Designing a minibinder against an ArsR-type helix-turn-helix protein

A surface rich in arginine, lysine and histidine poses a problem of balance: a binder must repay the cost of stripping water from polar groups while also covering the nonpolar patches between them. The site considered here, on an HTH arsR-type domain-containing protein from Chloroflexota, presented that problem. All complexes were computer models, and the binding outcomes drawn from them were predictions, not measurements.

The target sequence, possibly one domain of the full protein, was: MSNYDITPSPVQVIASHEQIRAYVNPTRMTILALLAQEKHSVSGVARRLGVHPANLTHHFKLLEKAGLIDLVEKRDTGRNLEKYYRAKAYHFTVSPSNQPADQKLLALYILQDNLTTALQALSNQDDDRDVLAVLKTVRLRSEDVQKIEQKLLALAEEFEAHAAETGVVYSLNASLYPTLAENLPAREITIRTDE

The starting binder, 80 residues forming two helices joined by a loop, was: NDEEEEEFLKELLRFLREFLGFLADFLQDVIEEYINNPEFTEEDAEESLEDFLEAMLAAFEDFLERFRRRRERRRRRRRQ

Each mutant was made from the best design so far and compared with it. Residues belong to the binder unless marked as the target's.

1. F22Y/E39S changed Phe22 in the first helix, which lay against target His52, and Glu39 in the loop, which contacted target His17, Glu18 and Lys65. The mutant ranked higher and was kept. Tyr22 preserved the old contacts, including a backbone hydrogen bond with target Asn55, while Ser39 only grazed its neighbours. Removing a negative charge beside target Glu18 probably relieved repulsion, although the mutations were not tested separately.

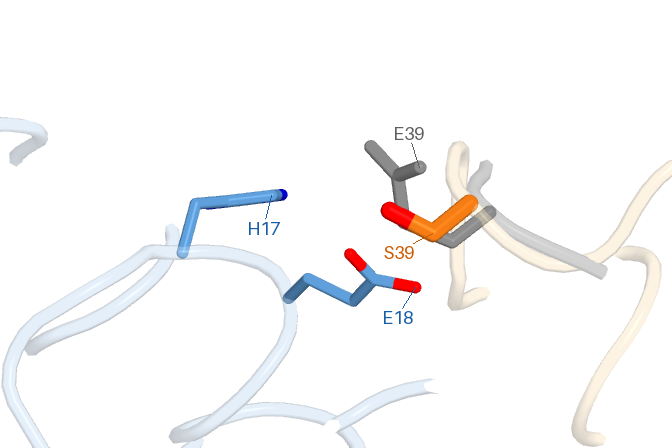
E39S is shown beside target His17 and Glu18, with the old side chain gray, the new one orange and target residues blue. The close-ups each come from a single predicted structure, whose polar contacts are dashed; the discussion ignores those that don't recur across predictions.

2. D25Q/A58Q/R66D/R69E replaced Asp25, which brushed target Asn55, and three second-helix residues without steady contacts. Predicted binding was stronger, and all four were carried forward. Gln25 packed against target Asn55, Gln58 grazed target Arg79, and Asp62 regained its starting salt bridge to that arginine, though Asp29 lost its hydrogen bond to target His59. Either the new packing or a more acidic helix near target Arg79 could have helped.

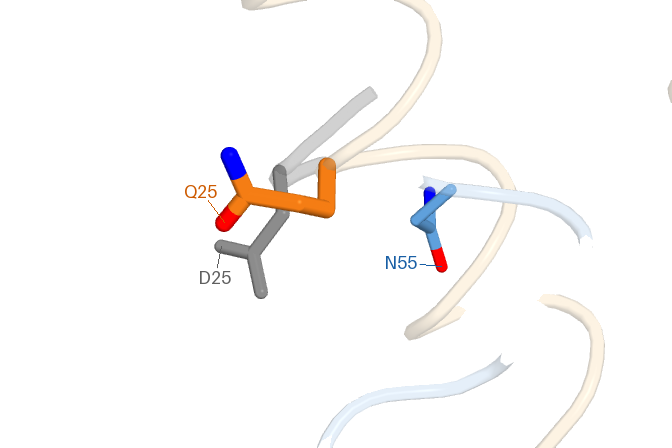
D25Q is shown with target Asn55.

3. E33D shortened Glu33, a first-helix residue that formed a salt bridge with target Arg28 and rested on target Leu62. The modelled interface improved, and the mutation was retained. Asp33 kept these contacts and added packing and a hydrogen bond with target His58. Nearby, Asp29 recovered its bond to target His59, and Phe40 settled against target His58. The shorter side chain apparently allowed a closer fit without sacrificing charge.

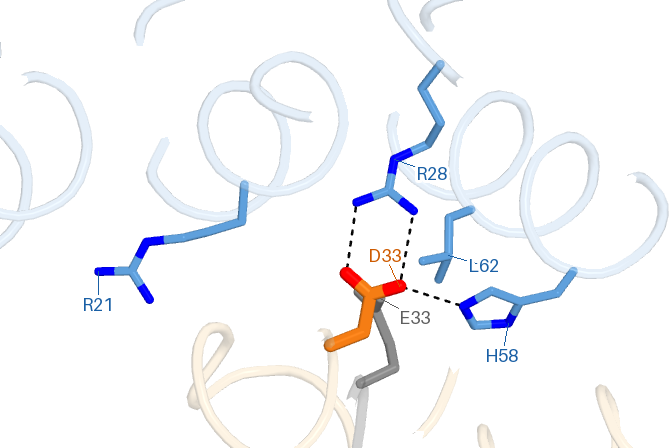
E33D is shown among target Arg21, Arg28, His58 and Leu62.

4. D33T/F40Y/D44E/D62E altered Asp33, Asp44 and Asp62, paired respectively with target Arg28, Lys65 and Arg79, and the loop's Phe40, which covered target His58 and Leu62. The mutant ranked far lower and was discarded. It could not be placed reliably on the target, so its contacts were unknown. Losing the charge at position 33 or burying a hydroxyl at 40 were plausible causes, but neither was isolated.

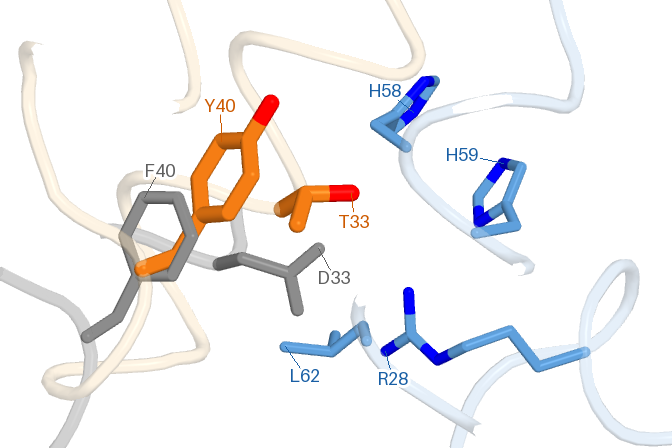
D33T and F40Y are shown with target Arg28, His58, His59 and Leu62.

5. E18N/M56I changed Glu18, which had no steady partner, and Met56, which met target Ala54 from the second helix. This was a better predicted binder and became the best design so far. Ile56 still met that alanine and Asn18 remained free, so the contacts did not explain the gain.

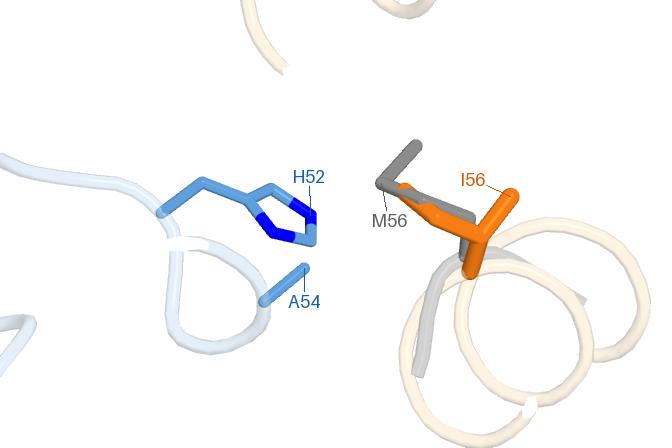
M56I is shown near target His52 and Ala54.

6. D29S replaced the first-helix aspartate that packed against and hydrogen-bonded to target His59. It was predicted to be severely damaging and was rejected. Ser29 scarcely reached target His58 and His59, and a new hydrogen bond from Gln25 to target Asn55 did not compensate. This lone mutation suggested that the carboxylate's reach, its charge or both mattered greatly.

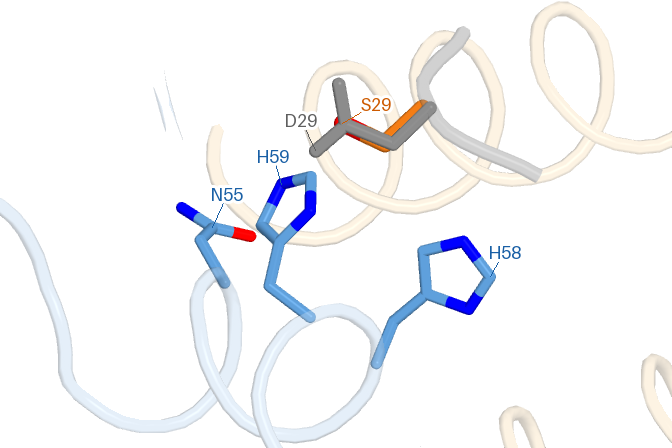
D29S is shown with target Asn55, His58 and His59.

7. E4D/P38E/A59S/R71V changed the loop's Pro38, which rested on target His17, Ala59, which skimmed target His52, and two residues off the interface. The set was predicted to be tolerated but was not adopted. Ser59 hydrogen-bonded to target His52, while Glu38 made little contact with target His17. A gain and a loss may have cancelled, or neither mattered much.

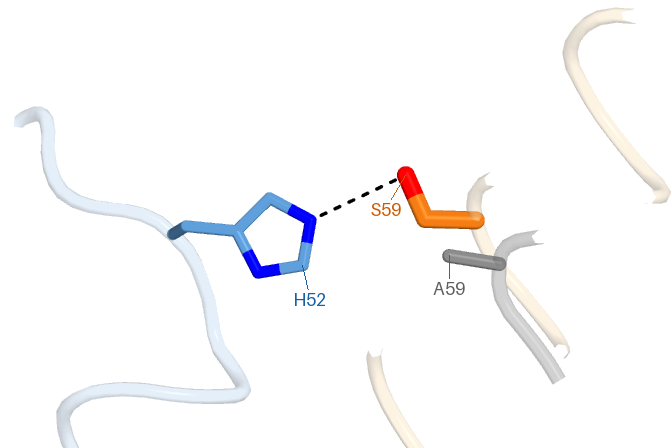
A59S is shown beside target His52.

8. E61K/L64A altered two second-helix residues with no lasting target contact. Predicted binding was essentially unchanged, and the best design so far stood. Neither replacement engaged the target, which probably explained why even a charge reversal made little difference.

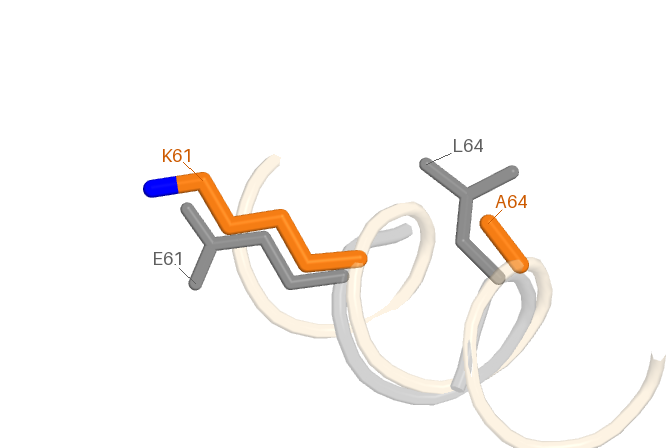
E61K and L64A are shown with no target residue near enough to draw.

9. F40H/F52Y put more polar rings in place of Phe40, on target His58 and Leu62, and Phe52, on target Ala54. The mutant was a much poorer predicted binder and was dropped. No dependable bound arrangement emerged. Burying polar groups against nonpolar side chains may have been costly, but either position could have been responsible.

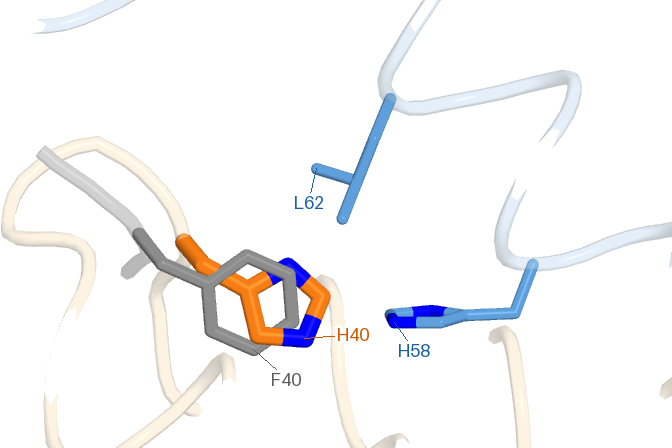
F40H is shown with target His58 and Leu62.

10. G21Q/N36L changed two first-helix residues: Gly21, without a steady contact, and Asn36, which had a backbone hydrogen bond with target Arg21. The mutant ranked about level and was set aside. Gln21 found no partner and Leu36 kept the bond, as expected if it did not depend on the side chain.

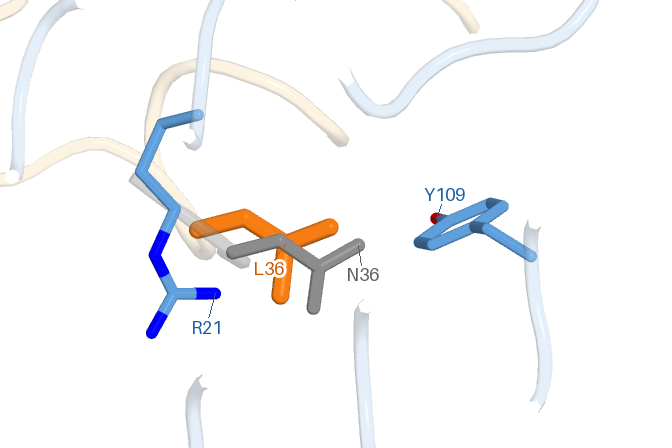
N36L is shown near target Arg21 and Tyr109.

11. N1G/L20P/I31R/P38K replaced three residues lacking target contacts, along with Pro38 on target His17. The combination was predicted to be advantageous and was carried forward. Lys38 kept the packing and added a backbone hydrogen bond with that histidine, while Asp44 replaced Asp51 in a salt bridge to target Lys61. Freeing the loop from proline's constraint may have helped. Proline usually disrupts helices, so this joint result was no evidence that L20P itself was useful.

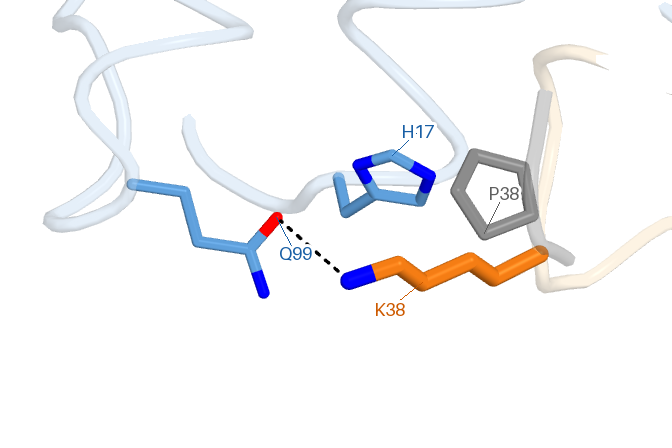
P38K is shown with target His17 and Gln99.

12. Q25E introduced a charge where Gln25 lay against target Asn55. Predicted binding held steady, and glutamine stayed. Glu25 packed on the same asparagine, and Phe26 gained contact with target His58. Charge therefore seemed unimportant at position 25.

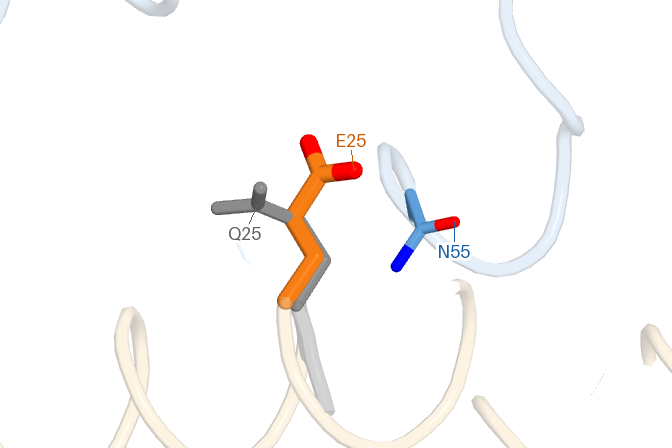
Q25E is shown beside target Asn55.

13. Q25T/E47Q shortened that same glutamine and neutralized Glu47, a second-helix salt-bridge partner of target Lys61. The pair was predicted to be tolerated but was not kept. Thr25 still contacted target Asn55, and Gln47 lay against the lysine without an ion pair. The bridge was perhaps dispensable because Asp44 also served that lysine.

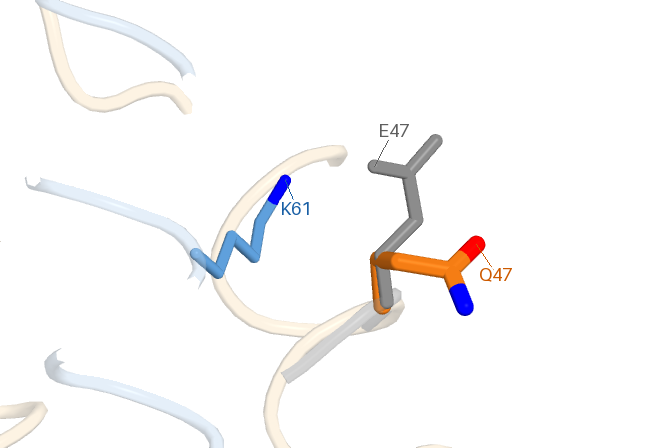
E47Q is shown with target Lys61.

14. N36D placed an acid where Asn36 made its backbone hydrogen bond with target Arg21. The ranking hardly moved, so asparagine remained. Asp36 preserved the bond and packed against the arginine but formed no salt bridge, which may be why the opposite charge brought no benefit.

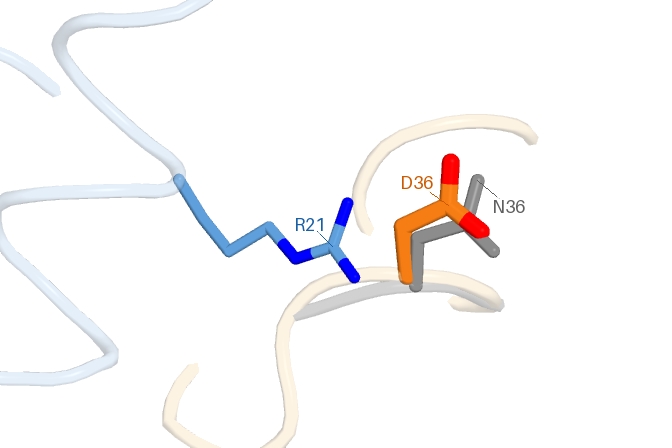
N36D is shown beside target Arg21.

15. S39K/A59T changed Ser39, by now resting on target Glu18 with a backbone hydrogen bond to target Lys65, and Ala59, at the edge of target His52. This was a comparable predicted binder and was not adopted. Lys39 kept serine's contacts, Thr59 hydrogen-bonded to target His52, and Phe15 and Phe26 gained packing. As with Ser59, an extra bond here seemed to add little, perhaps because it merely replaced one with water.

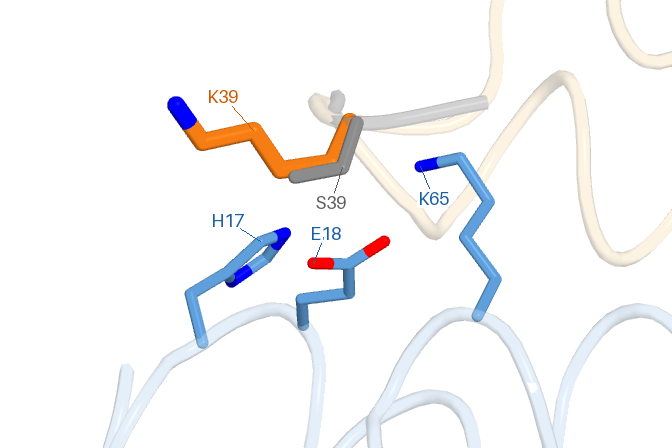
S39K is shown among target His17, Glu18 and Lys65.

16. K38L/S48T replaced Lys38, in contact with target His17, and the second helix's Ser48, which packed against and hydrogen-bonded to target His58. The modelled interface deteriorated, and both mutations were dropped. Leu38 lost steady contact, while Thr48 kept the hydrogen bond but packed on target Lys61 instead. Ser39 lost its bond to target Lys65, and Asp51 displaced Asp44 at target Lys61. Either mutation could have unsettled the loop and adjoining helix.

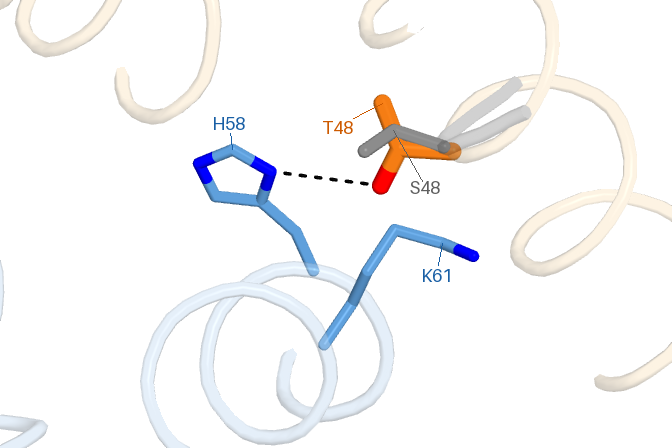
S48T is shown with target His58 and Lys61.

17. F26W/F40L/A59M/D66Y changed Phe26, lightly touching target Asn55 and His58; Phe40, on target His58 and Leu62; Ala59, near target His52; and Asp66, by now paired with target Arg79. Predicted binding was weaker, and the mutant was rejected. Trp26 remained peripheral and Met59 packed on target His52, but Leu40 held only target Leu62 and Tyr66 had no partner. Reduced coverage of target His58 or the missing salt bridge may have been responsible.

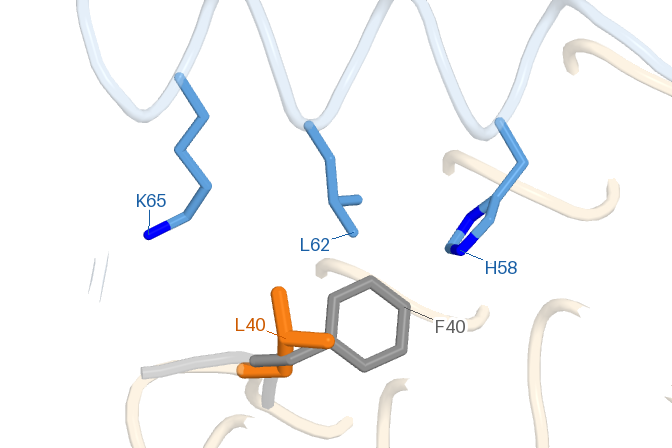
F40L is shown near target His58, Leu62 and Lys65.

18. F26Q/S39R replaced Phe26, at the fringe of target Asn55 and His58, and Ser39, in contact with target Glu18 and Lys65. The mutant ranked lower and was not kept. Gln26 made only glancing contacts. Arg39 stayed on target Glu18 but lost the backbone bond, and Asp44 lost its bridge to target Lys61. Since lysine had been tolerated at 39, arginine's bulk or the loss of nonpolar support from Phe26 seemed likelier causes than positive charge.

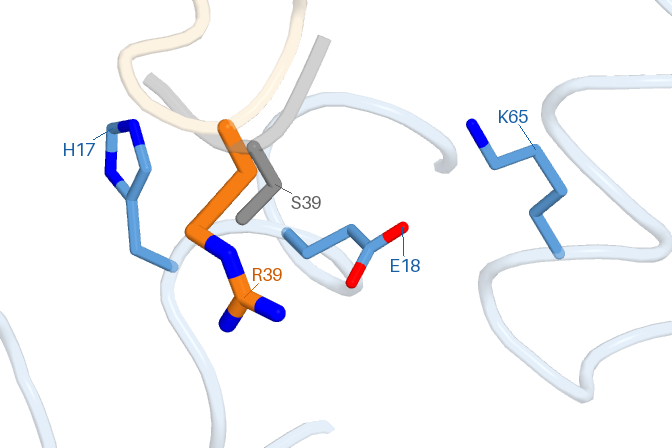
S39R is shown with target His17, Glu18 and Lys65.

The best design overall was mutant 11, which ranked far higher than the start and had a confidently modelled interface. It carried N1G/E18N/L20P/F22Y/D25Q/I31R/E33D/P38K/E39S/M56I/A58Q/R66D/R69E.

Its sequence was: GDEEEEEFLKELLRFLRNFPGYLAQFLQDVREDYINNKSFTEEDAEESLEDFLEAILQAFEDFLEDFRERRERRRRRRRQ

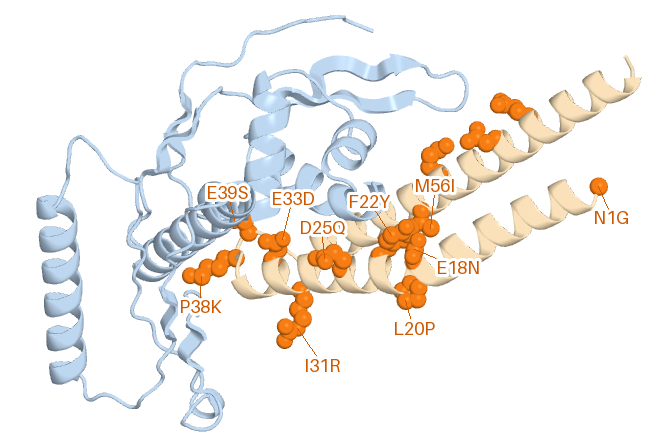
The final complex is shown with the target pale blue, the binder pale orange and side chains that differ from the start as orange spheres.

The predictions favored an acidic binding face with nonpolar groups set into it. The clearest evidence supported Asp29 against target His59 and Asp33 against target Arg28 and His58. Combined mutations suggested keeping Phe40 over target His58 and Leu62, nonpolar Phe52 and Ile56 on target Ala54, and a small Ser48 beside target His58. In the best model, Tyr22 lay on target His52, Asp44 paired with target Lys61 and Lys65, and Asp62, Asp66 and Glu69 paired with target Arg79. Lys38 and Ser39 suited the loop, while positions 25 and 36 accepted varied side chains.

The predictions argued most directly against trimming Asp29 to serine. With less certainty, they also disfavored neutralizing Asp33, replacing Phe26 or Phe40, and placing an acid at position 39 beside target Glu18.